# Reading a helical binder against an NTF2-family protein, one mutation at a time

The patch this binder covers has two characters. One side is acidic, with glutamates and an aspartate along a strand and the loop beside it. The other is greasy and aromatic, with a few polar side chains in between. The target is a nuclear transport factor 2 family protein from Lactococcus, and the binder is a 64-residue minibinder.

Target sequence: MKLPKHIEQLLAAQANFDSKAYAANFAETAVVTDEGETYRGPAEIETWNRMTNANYHTVYKPVNFDEEKNVLTVEVSGTFPGSPIVLHQHYIFDAAGKIIKWEVL

Starting binder: MTELEERFRRGLIRKFIRYGYYGQPGKSDEELIPELVEELAELYPDLTDEELRAIVEEVIERLR

This is the structural model for those sequences.
């Protein structure tokens, strides 16, 4: 599966539960929208990832990447009822290829 | 608690509900709601069952 550079790096950071490395893939102006909440910039995104990891120990298994829509389909497992589930993550990139928008569809 | 920490907490609660709902498609709302409330009450003992039920019902309604 061919993935954009910062998605590959994001998944590698997530596999190690490395929230600092995870957040480093986002641009300074990046926005994460998740569960009706908004997290702006790498510092907030790092904390969001750290707390999600601490509560749910989420593991992502990439299933498919739609290069036209920039949607990554992932199987998500963790310490929540009904694990695993499938999510569709939408990405927008800046000119440097860093993530500027992340959201679940 | 800071405003940012409150946002994380709300997001985490909603995520638990969404994941539990999607991960258990064979259960009815009548089965799911009390189970999710019970599990969330263990995770968030400072929230009442009534508060948690309201959140669970709100999220499930949006997922239908």
């Amino acid at each position: 599966m061919k993935l954009p550079k910062h998605i590959e790096q994001l998944l590698a950071a997530q596999a190690n539960f490395d929230s600092k490395a995870y957040a480093a893939n986002f641009a300074e102006t990046a926005v994460v929208t998740d569960e009706g909440e908004t997290y702006r910039g790498p510092a907030e995104i790092e904390t969001w990832n750290r707390m999600t990891n601490a509560n749910y120990h989420t593991v992502y298994k990439p299933v498919n990447f739609d290069e036209e829509k920039n949607v990554l389909t992932v199987e998500v497992s963790g310490t929540f009822p009904g694990s695993p589930i499938v999510l569709h993550q939408h990405y927008i990139f800046d000119a440097a290829g860093k993530i500027i928008k992340w959201e679940v569809l | 608690m800071t405003e940012l920490e409150e946002r994380f907490r709300r997001g985490l609660i909603r995520k638990f509900i969404r994941y539990g709902y999607y991960g258990q498609p064979g259960k009815s709302d009548e089965e799911l709601i009390p189970e999710l409330v019970e599990e969330l009450a263990e995770l968030y003992p400072d929230l009442t069952d009534e508060e948690l039920r309201a959140i669970v019902e709100e999220v499930i309604e949006r997922l239908r």

On the target, Asp34, Glu35, Glu37 and Glu44 supply the negative charge. Tyr39, Thr47, Trp48 and Met51 form one greasy stretch, while Tyr56, Phe80, Pro81, Ile85 and Leu87 form another. Thr52 and Asn55 add polar groups. The binder's first helix does most of the touching. Nothing here has been measured in a lab: the structures are computed, and each effect is called from a structure prediction model's own score for the interface.

Each round tries its change on the running best, which at first is the starting design.

## The Pro81 loop, Tyr56 and the acidic strand

Round 1 is Gln24 to Ile. Gln24 sits in a binder loop, against the target's Pro81 and Gly82. Relative to the running best, Gln24 to Ile is predicted to bind about the same, so the starting design stays. Ile24 still meets Pro81 but leaves Gly82. Gln24 made no hydrogen bond to the target, so swapping its polar group for a greasy one probably costs little.

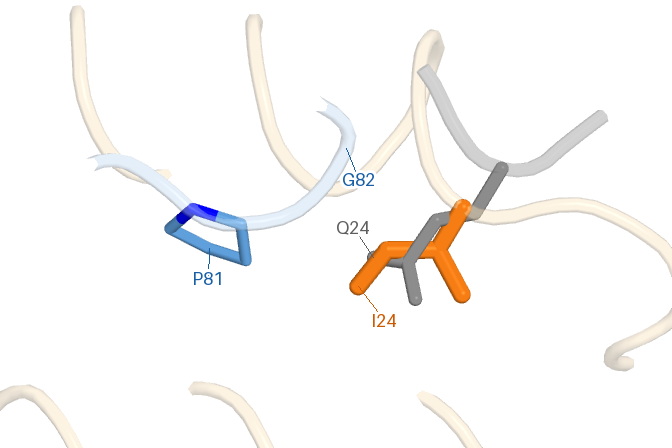
Gln24 to Ile near the target's Pro81 and Gly82, with the old side chain in gray, the new one in orange and the target's residues in blue. Here and below, any dashes link polar atoms that lie close in one sampled model; the text counts only contacts that most of the models share.

Round 2 is Leu12 to Glu, in the first helix. Leu12 packs against the target's Met51, Thr52, Asn55 and Tyr56, and its backbone hydrogen-bonds to Tyr56. By the model's reckoning, the Leu12 to Glu variant is about as good a binder as the running best, which is kept. Glu12 touches only Tyr56, loses the backbone bond and sits near Asp34, a like charge. Binder residue Leu4 picks up Tyr39 and Thr47, which may offset some of this, but the contacts don't really explain the tie.

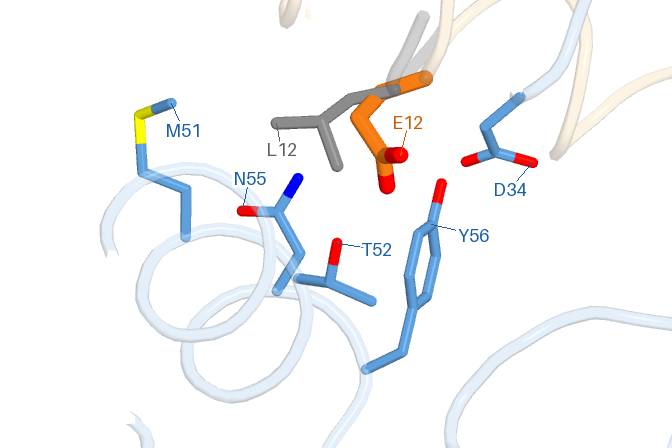
Leu12 to Glu, with the target's Asp34, Met51, Thr52, Asn55 and Tyr56.

Round 3 is Arg14 to His. Arg14's side chain packs on the target's Glu35, hydrogen-bonds to that residue's backbone and forms a salt bridge with Glu37. The Arg14 to His variant is expected to show binding roughly on par with the running best, and the starting design remains in place. His14 only grazes Glu35. Perhaps the binder's other arginines cover for the lost charge, since Arg10 also pairs with Glu37.

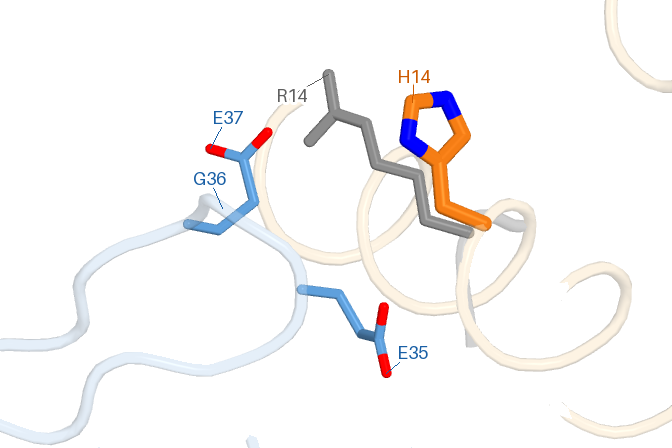
Arg14 to His beside the target's Glu35, Gly36 and Glu37.

## Around Trp48 and Glu44

Round 4 is Phe8 to Leu. Phe8, also in the first helix, packs on the target's Tyr39, Thr47, Trp48 and Met51. Note: Phe8 to Leu is expected to strengthen the complex with the target by a wide margin, and it becomes the running best. Leu8 keeps all of those contacts except Met51, while Leu4 gains Tyr39 and Thr47. The likely reason is size: a smaller greasy side chain seems to suit this spot better than a bulky ring.

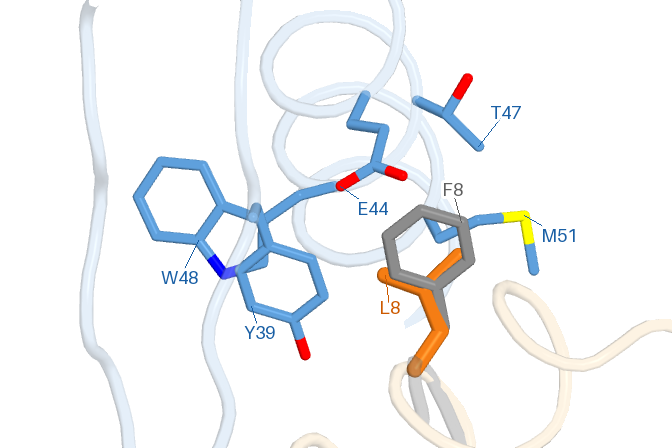
Phe8 to Leu, with the target's Tyr39, Glu44, Thr47, Trp48 and Met51.

Round 5 is Arg7 to His. Arg7 packs on the target's Glu37, forms a salt bridge with Glu44 and hydrogen-bonds through its side chain to the backbone of Thr38. Its own backbone bonds to Tyr39. Relative to the running best, Arg7 to His is predicted to bind much worse, and it is dropped. His7 keeps only Glu37, by packing and a hydrogen bond. Histidine is shorter and often uncharged, a poor stand-in for an arginine paired with Glu44.

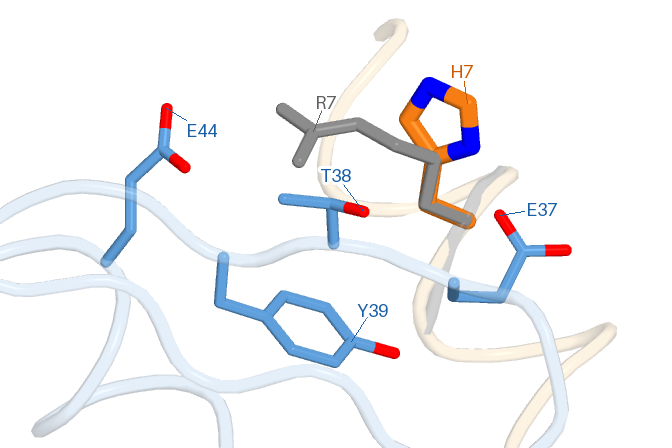
Arg7 to His, with the target's Glu37, Thr38, Tyr39 and Glu44.

## The aromatic corner and the acidic strand

Round 6 is Phe16 to Ile. Phe16 packs on the target's Tyr56, Phe80 and Pro81. By the model's reckoning, the Phe16 to Ile variant is a weaker binder than the running best, which carries on unchanged. Ile16 holds only Tyr56, and Leu12 loses Met51, Thr52 and its backbone bond to Tyr56. Binder residue Tyr22 does reach Ile85 and Leu87. The smaller side chain probably leaves Phe80 and Pro81 too exposed.

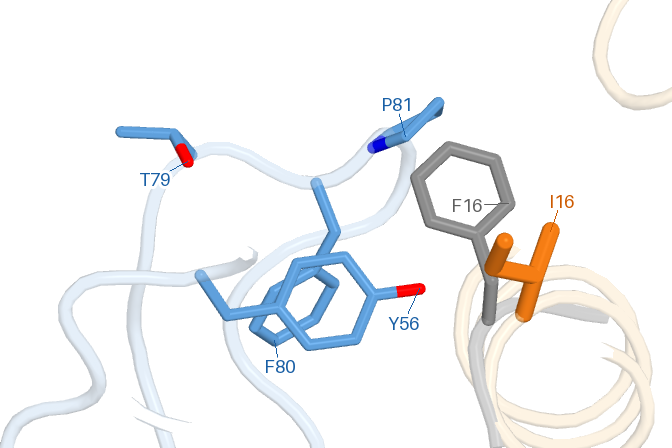
Phe16 to Ile, with the target's Tyr56, Thr79, Phe80 and Pro81.

Round 7 pairs Arg10 to Gln with Lys15 to Arg. Arg10 packs on the target's Glu37 and forms a salt bridge with it. Lys15 does the same kind of pairing with Asp34 and packs on Glu35, Thr52 and Tyr56. The double variant is predicted to show much weaker binding than the running best, so neither mutation is kept. The model places neither new side chain with confidence, so there are no contacts to read. Losing Arg10's charge may matter, but the pair can't show which change is to blame.

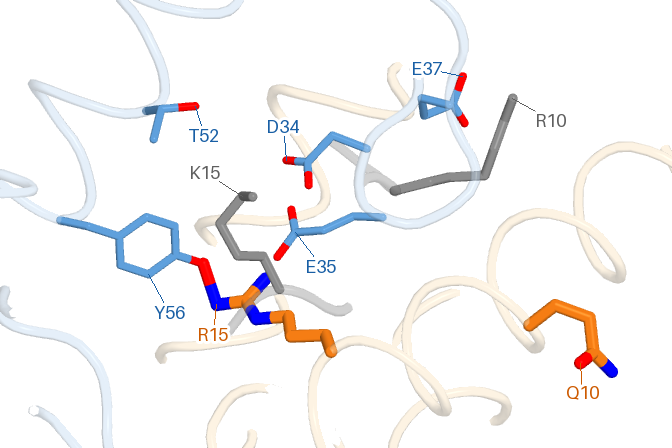
Arg10 to Gln and Lys15 to Arg, with the target's Asp34, Glu35, Glu37, Thr52 and Tyr56.

Round 8 is Arg10 to Glu, at the same salt bridge with the target's Glu37. Note: Arg10 to Glu is expected to weaken the complex with the target severely, and Arg10 stays. Glu10 now lies near Glu37, and Arg7's backbone bond to Tyr39 disappears, though Leu8 gains Met51. Repulsion between two negative charges is the likely cause.

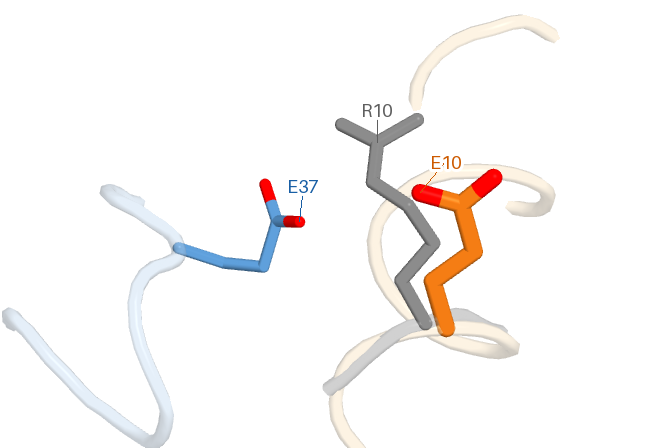
Arg10 to Glu beside the target's Glu37.

## From Glu44 to Asn55

Round 9 pairs Arg7 to Val with Leu8 to Ala. Arg7 still has its links to the target's Glu37, Thr38, Tyr39 and Glu44, and Leu8 packs on Tyr39, Thr47 and Trp48. Relative to the running best, this pair is predicted to bind worse, and both are left out. Val7 touches Glu37 and Tyr39, and Ala8 touches Tyr39 and Met51. Binder residue Tyr44 gains hydrogen bonds to Asn55 and Tyr56. An uncharged valine can't replace the salt bridge to Glu44, which may be part of the loss, but the two changes aren't separated.

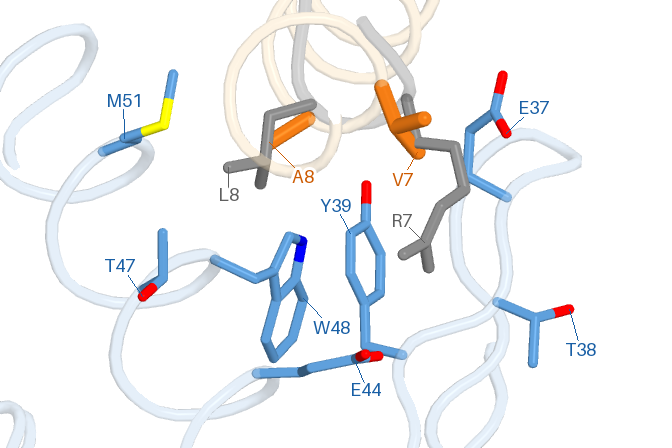
Arg7 to Val and Leu8 to Ala, with the target's Glu37, Thr38, Tyr39, Glu44, Thr47, Trp48 and Met51.

Round 10 is Leu12 to Gln. In the running best, Leu12 packs on the target's Met51, Thr52 and Tyr56, with its backbone bonded to Tyr56. By the model's reckoning, the Leu12 to Gln variant is a stronger binder than the running best, and it takes over that role. Gln12 keeps Met51 and the backbone bond, and adds hydrogen bonds to Thr52 and Asn55. A polar, uncharged side chain plausibly suits these polar neighbors. Nearby, Phe16 swaps its Pro81 contact for a backbone bond to Tyr56.

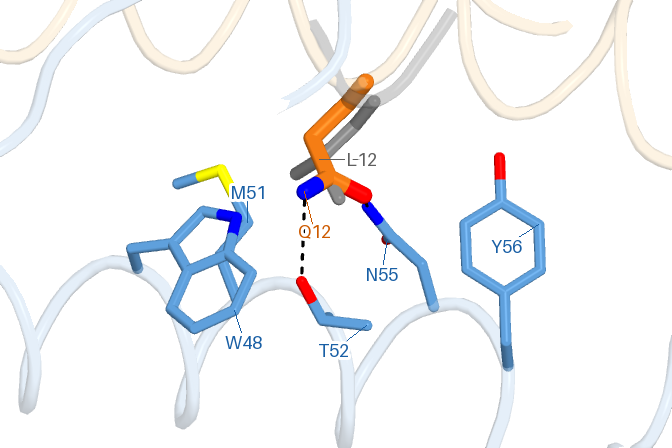
Leu12 to Gln, with the target's Trp48, Met51, Thr52, Asn55 and Tyr56.

## The second helix and the Asp34 pairing

Round 11 is Glu39 to Phe. Glu39 sits in the binder's second helix and has no steady contact with the target. The Glu39 to Phe variant is predicted to show weaker binding than the running best, so Glu39 remains. Phe39 does reach Pro81, and Phe16 turns to Phe80 and Pro81. But Phe16's backbone bond to Tyr56 goes, as do Tyr22's contacts with Ile85 and Leu87. Two large rings may be competing for Pro81.

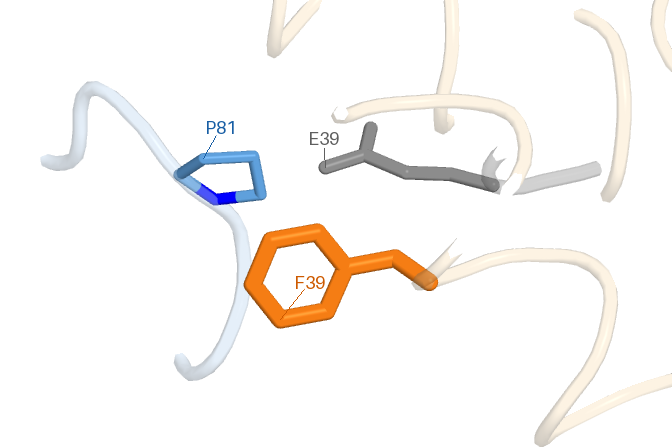
Glu39 to Phe beside the target's Pro81.

Round 12 is Lys15 to Phe. Lys15 holds its salt bridge with the target's Asp34 and packs on Glu35, Thr52 and Tyr56. Note: Lys15 to Phe is expected to weaken the complex with the target badly, and it is not adopted. Phe15 packs on Glu35, Tyr56, Phe80 and Ile85, a greasier set of contacts. That apparently doesn't make up for leaving Asp34 without its positive partner.

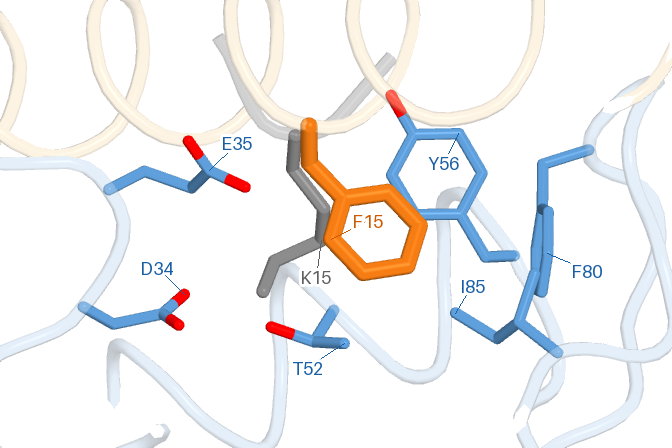
Lys15 to Phe, with the target's Asp34, Glu35, Thr52, Tyr56, Phe80 and Ile85.

## The Tyr39 end of the first helix

Round 13 is Leu4 to Ile. Leu4 packs on the target's Tyr39, Glu44 and Thr47. Relative to the running best, Leu4 to Ile is predicted to bind about the same, and Leu4 is retained. Ile4 keeps Glu44 and Thr47 but not Tyr39. The two side chains are alike in size and greasiness, which fits a small effect.

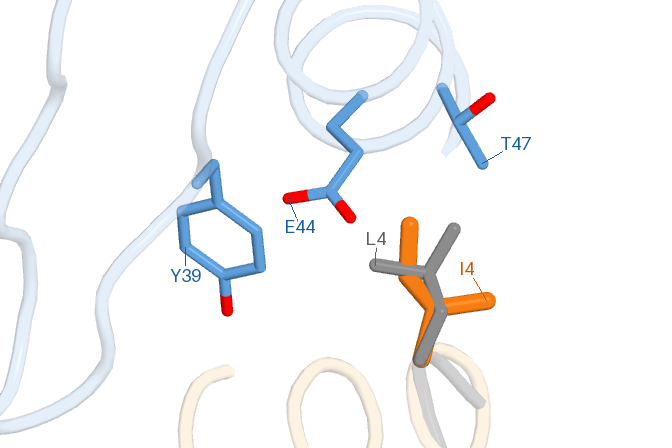
Leu4 to Ile, with the target's Tyr39, Glu44 and Thr47.

Round 14 combines Leu4 to Ile with Glu39 to Phe. The starting points are as before: Leu4 on the target's Tyr39, Glu44 and Thr47, and Glu39 on nothing steady. By the model's reckoning, the double variant is a much weaker binder than the running best, which stands. Ile4 touches Tyr39 and Glu44, and Phe39 now covers Tyr56, Thr79, Phe80 and Pro81. Meanwhile Arg7 loses its backbone bond to Tyr39, and Gln12 its bond to Asn55. Those lost polar links may outweigh the new greasy contact.

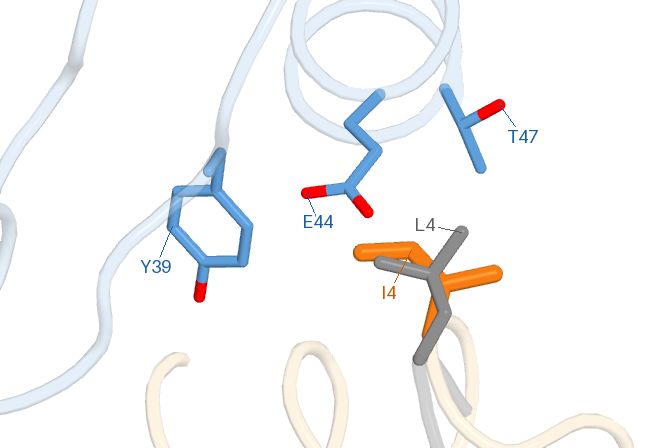
Leu4 to Ile in the double variant, with the target's Tyr39, Glu44 and Thr47.

Round 15 is Leu4 to Arg, against the same three target residues. The Leu4 to Arg variant is predicted to show much weaker binding than the running best, and Leu4 stays put. Arg4 merely brushes Glu44, with no salt bridge formed. The greasy packing on Tyr39 and Thr47 is gone, and the new charge seems to earn nothing in return.

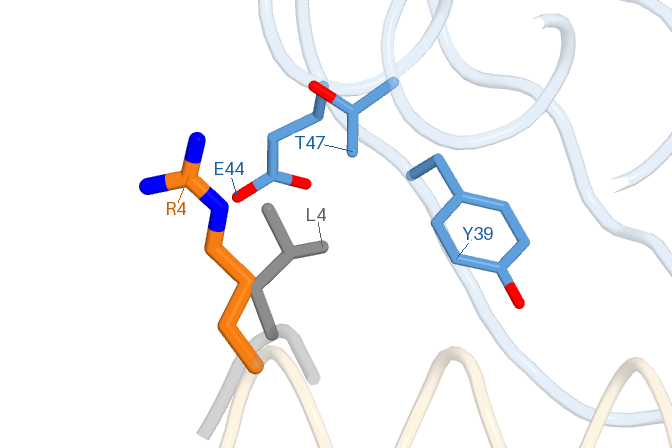
Leu4 to Arg, with the target's Tyr39, Glu44 and Thr47.

Round 16 is Leu8 to Val. Leu8 packs on the target's Tyr39, Thr47 and Trp48. Note: Leu8 to Val is expected to weaken the complex with the target greatly, so Leu8 is kept. Val8 holds Tyr39 and Trp48 and trades Thr47 for Met51. Phe16's backbone bond to Tyr56 is lost too, yet the contacts don't account for so large a drop.

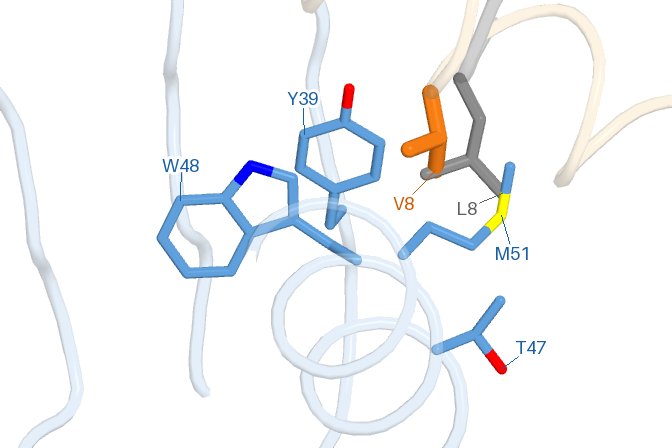
Leu8 to Val, with the target's Tyr39, Thr47, Trp48 and Met51.

## Phe80, Pro81 and the edge by Asp34

Round 17 is Tyr19 to Arg. Tyr19 packs on the target's Phe80, Ile85 and Leu87. Relative to the running best, Tyr19 to Arg is predicted to bind worse, and Tyr19 is kept. Arg19 still meets Phe80 and Ile85 but not Leu87, and Tyr22 lets go of Ile85 and Leu87. A charged side chain has no acidic partner among these contacts, so it likely suits them less well.

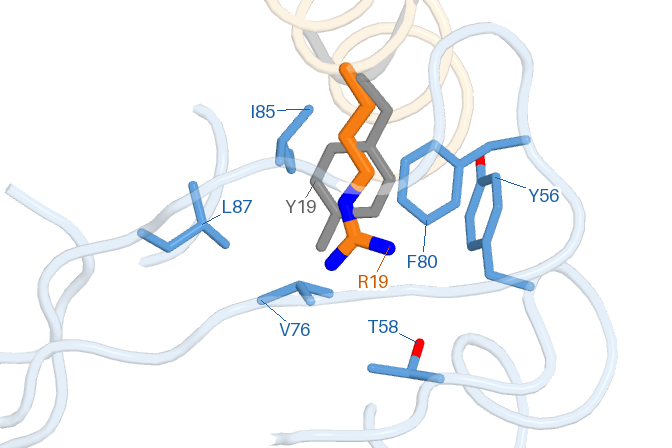
Tyr19 to Arg, with the target's Tyr56, Thr58, Val76, Phe80, Ile85 and Leu87.

Round 18 pairs Phe16 to Ala with Glu39 to Phe. In the running best, Phe16's one listed contact is the backbone bond to the target's Tyr56, and Glu39 has none. By the model's reckoning, the double variant is a stronger binder than the running best, and both mutations are carried forward. Ala16 packs on Tyr56, and Phe39 on Tyr56, Thr79, Phe80 and Pro81. Binder residues Glu35 and Leu36 also reach Pro81. A small residue at 16 may make room for the ring at 39. Phe16 to Ala was never tried alone, so its share is unknown.

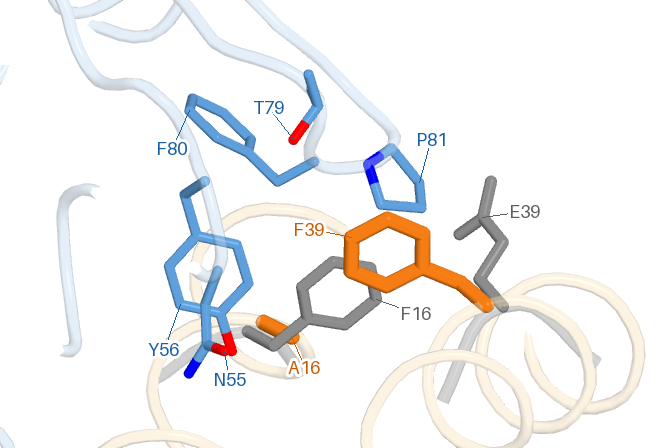
Phe16 to Ala and Glu39 to Phe, with the old binder laid onto the new pose and the target's Asn55, Tyr56, Thr79, Phe80 and Pro81.

Round 19 is Lys15 to Arg, this time alone. Lys15 still pairs with the target's Asp34 and packs on Glu35, Thr52 and Tyr56. The Lys15 to Arg variant is expected to show binding about on par with the running best, so Lys15 remains. Arg15 keeps everything but Thr52, and Leu8 loses Thr47. Since both side chains are positive, the salt bridge survives, which probably explains the small effect.

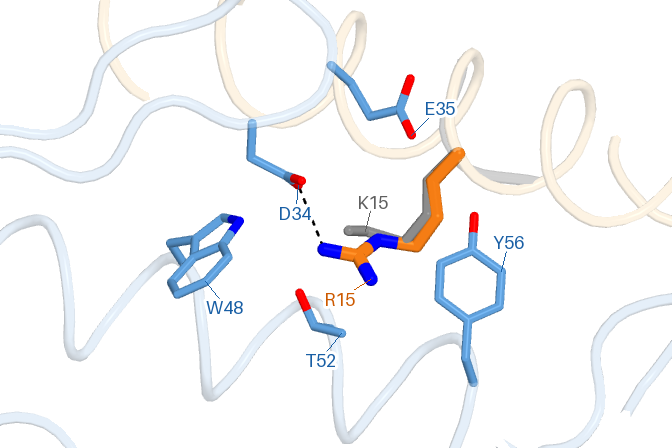
Lys15 to Arg, with the target's Asp34, Glu35, Trp48, Thr52 and Tyr56.

## The finished interface

That was the last round. The overall best is the round 18 design, which carries Phe8 to Leu, Leu12 to Gln, Phe16 to Ala and Glu39 to Phe. It is predicted to bind much more strongly than the starting design.

Final binder: MTELEERLRRGQIRKAIRYGYYGQPGKSDEELIPELVEFLAELYPDLTDEELRAIVEEVIERLR

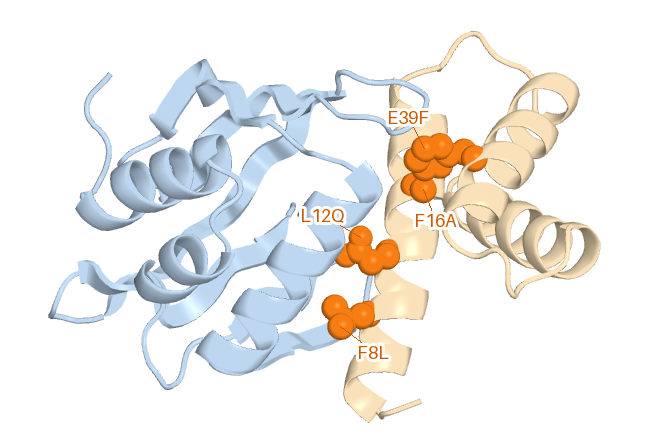
The whole final complex, with the target in pale blue, the binder in pale orange and the side chains that differ from the start as orange spheres.

## What this target wants from a binder

The predictions favor positive charge facing the acidic strand. Arg7 reaches Glu44 and Arg10 reaches Glu37, and every replacement tried at either position lowered the predicted binding, though some came in pairs. Position 15 wants a positive side chain for Asp34: lysine and arginine score about alike, and phenylalanine is predicted to do much worse. Arg14 looks less critical, at least in the starting design, where histidine was tolerated.

Beside Tyr39, Thr47 and Trp48, the predictions favor medium-sized greasy side chains. Leucine or isoleucine serves at position 4, where arginine is best avoided. Position 8 is pickier: leucine is favored over both phenylalanine and valine. Next to Thr52 and Asn55, glutamine at position 12 is favored over leucine.

Around Tyr56, Phe80 and Pro81, an aromatic side chain from the second helix looks useful, but only with the right neighbor. Phe39 is predicted to hurt beside Phe16 and to help beside Ala16. Tyr19 should stay aromatic rather than become arginine. Position 24, at the Pro81 edge, seems to matter little. Above all, avoid negative charge facing Glu37, and don't judge a mutation by its new contacts alone: several rounds gained greasy contacts and were still predicted to bind worse.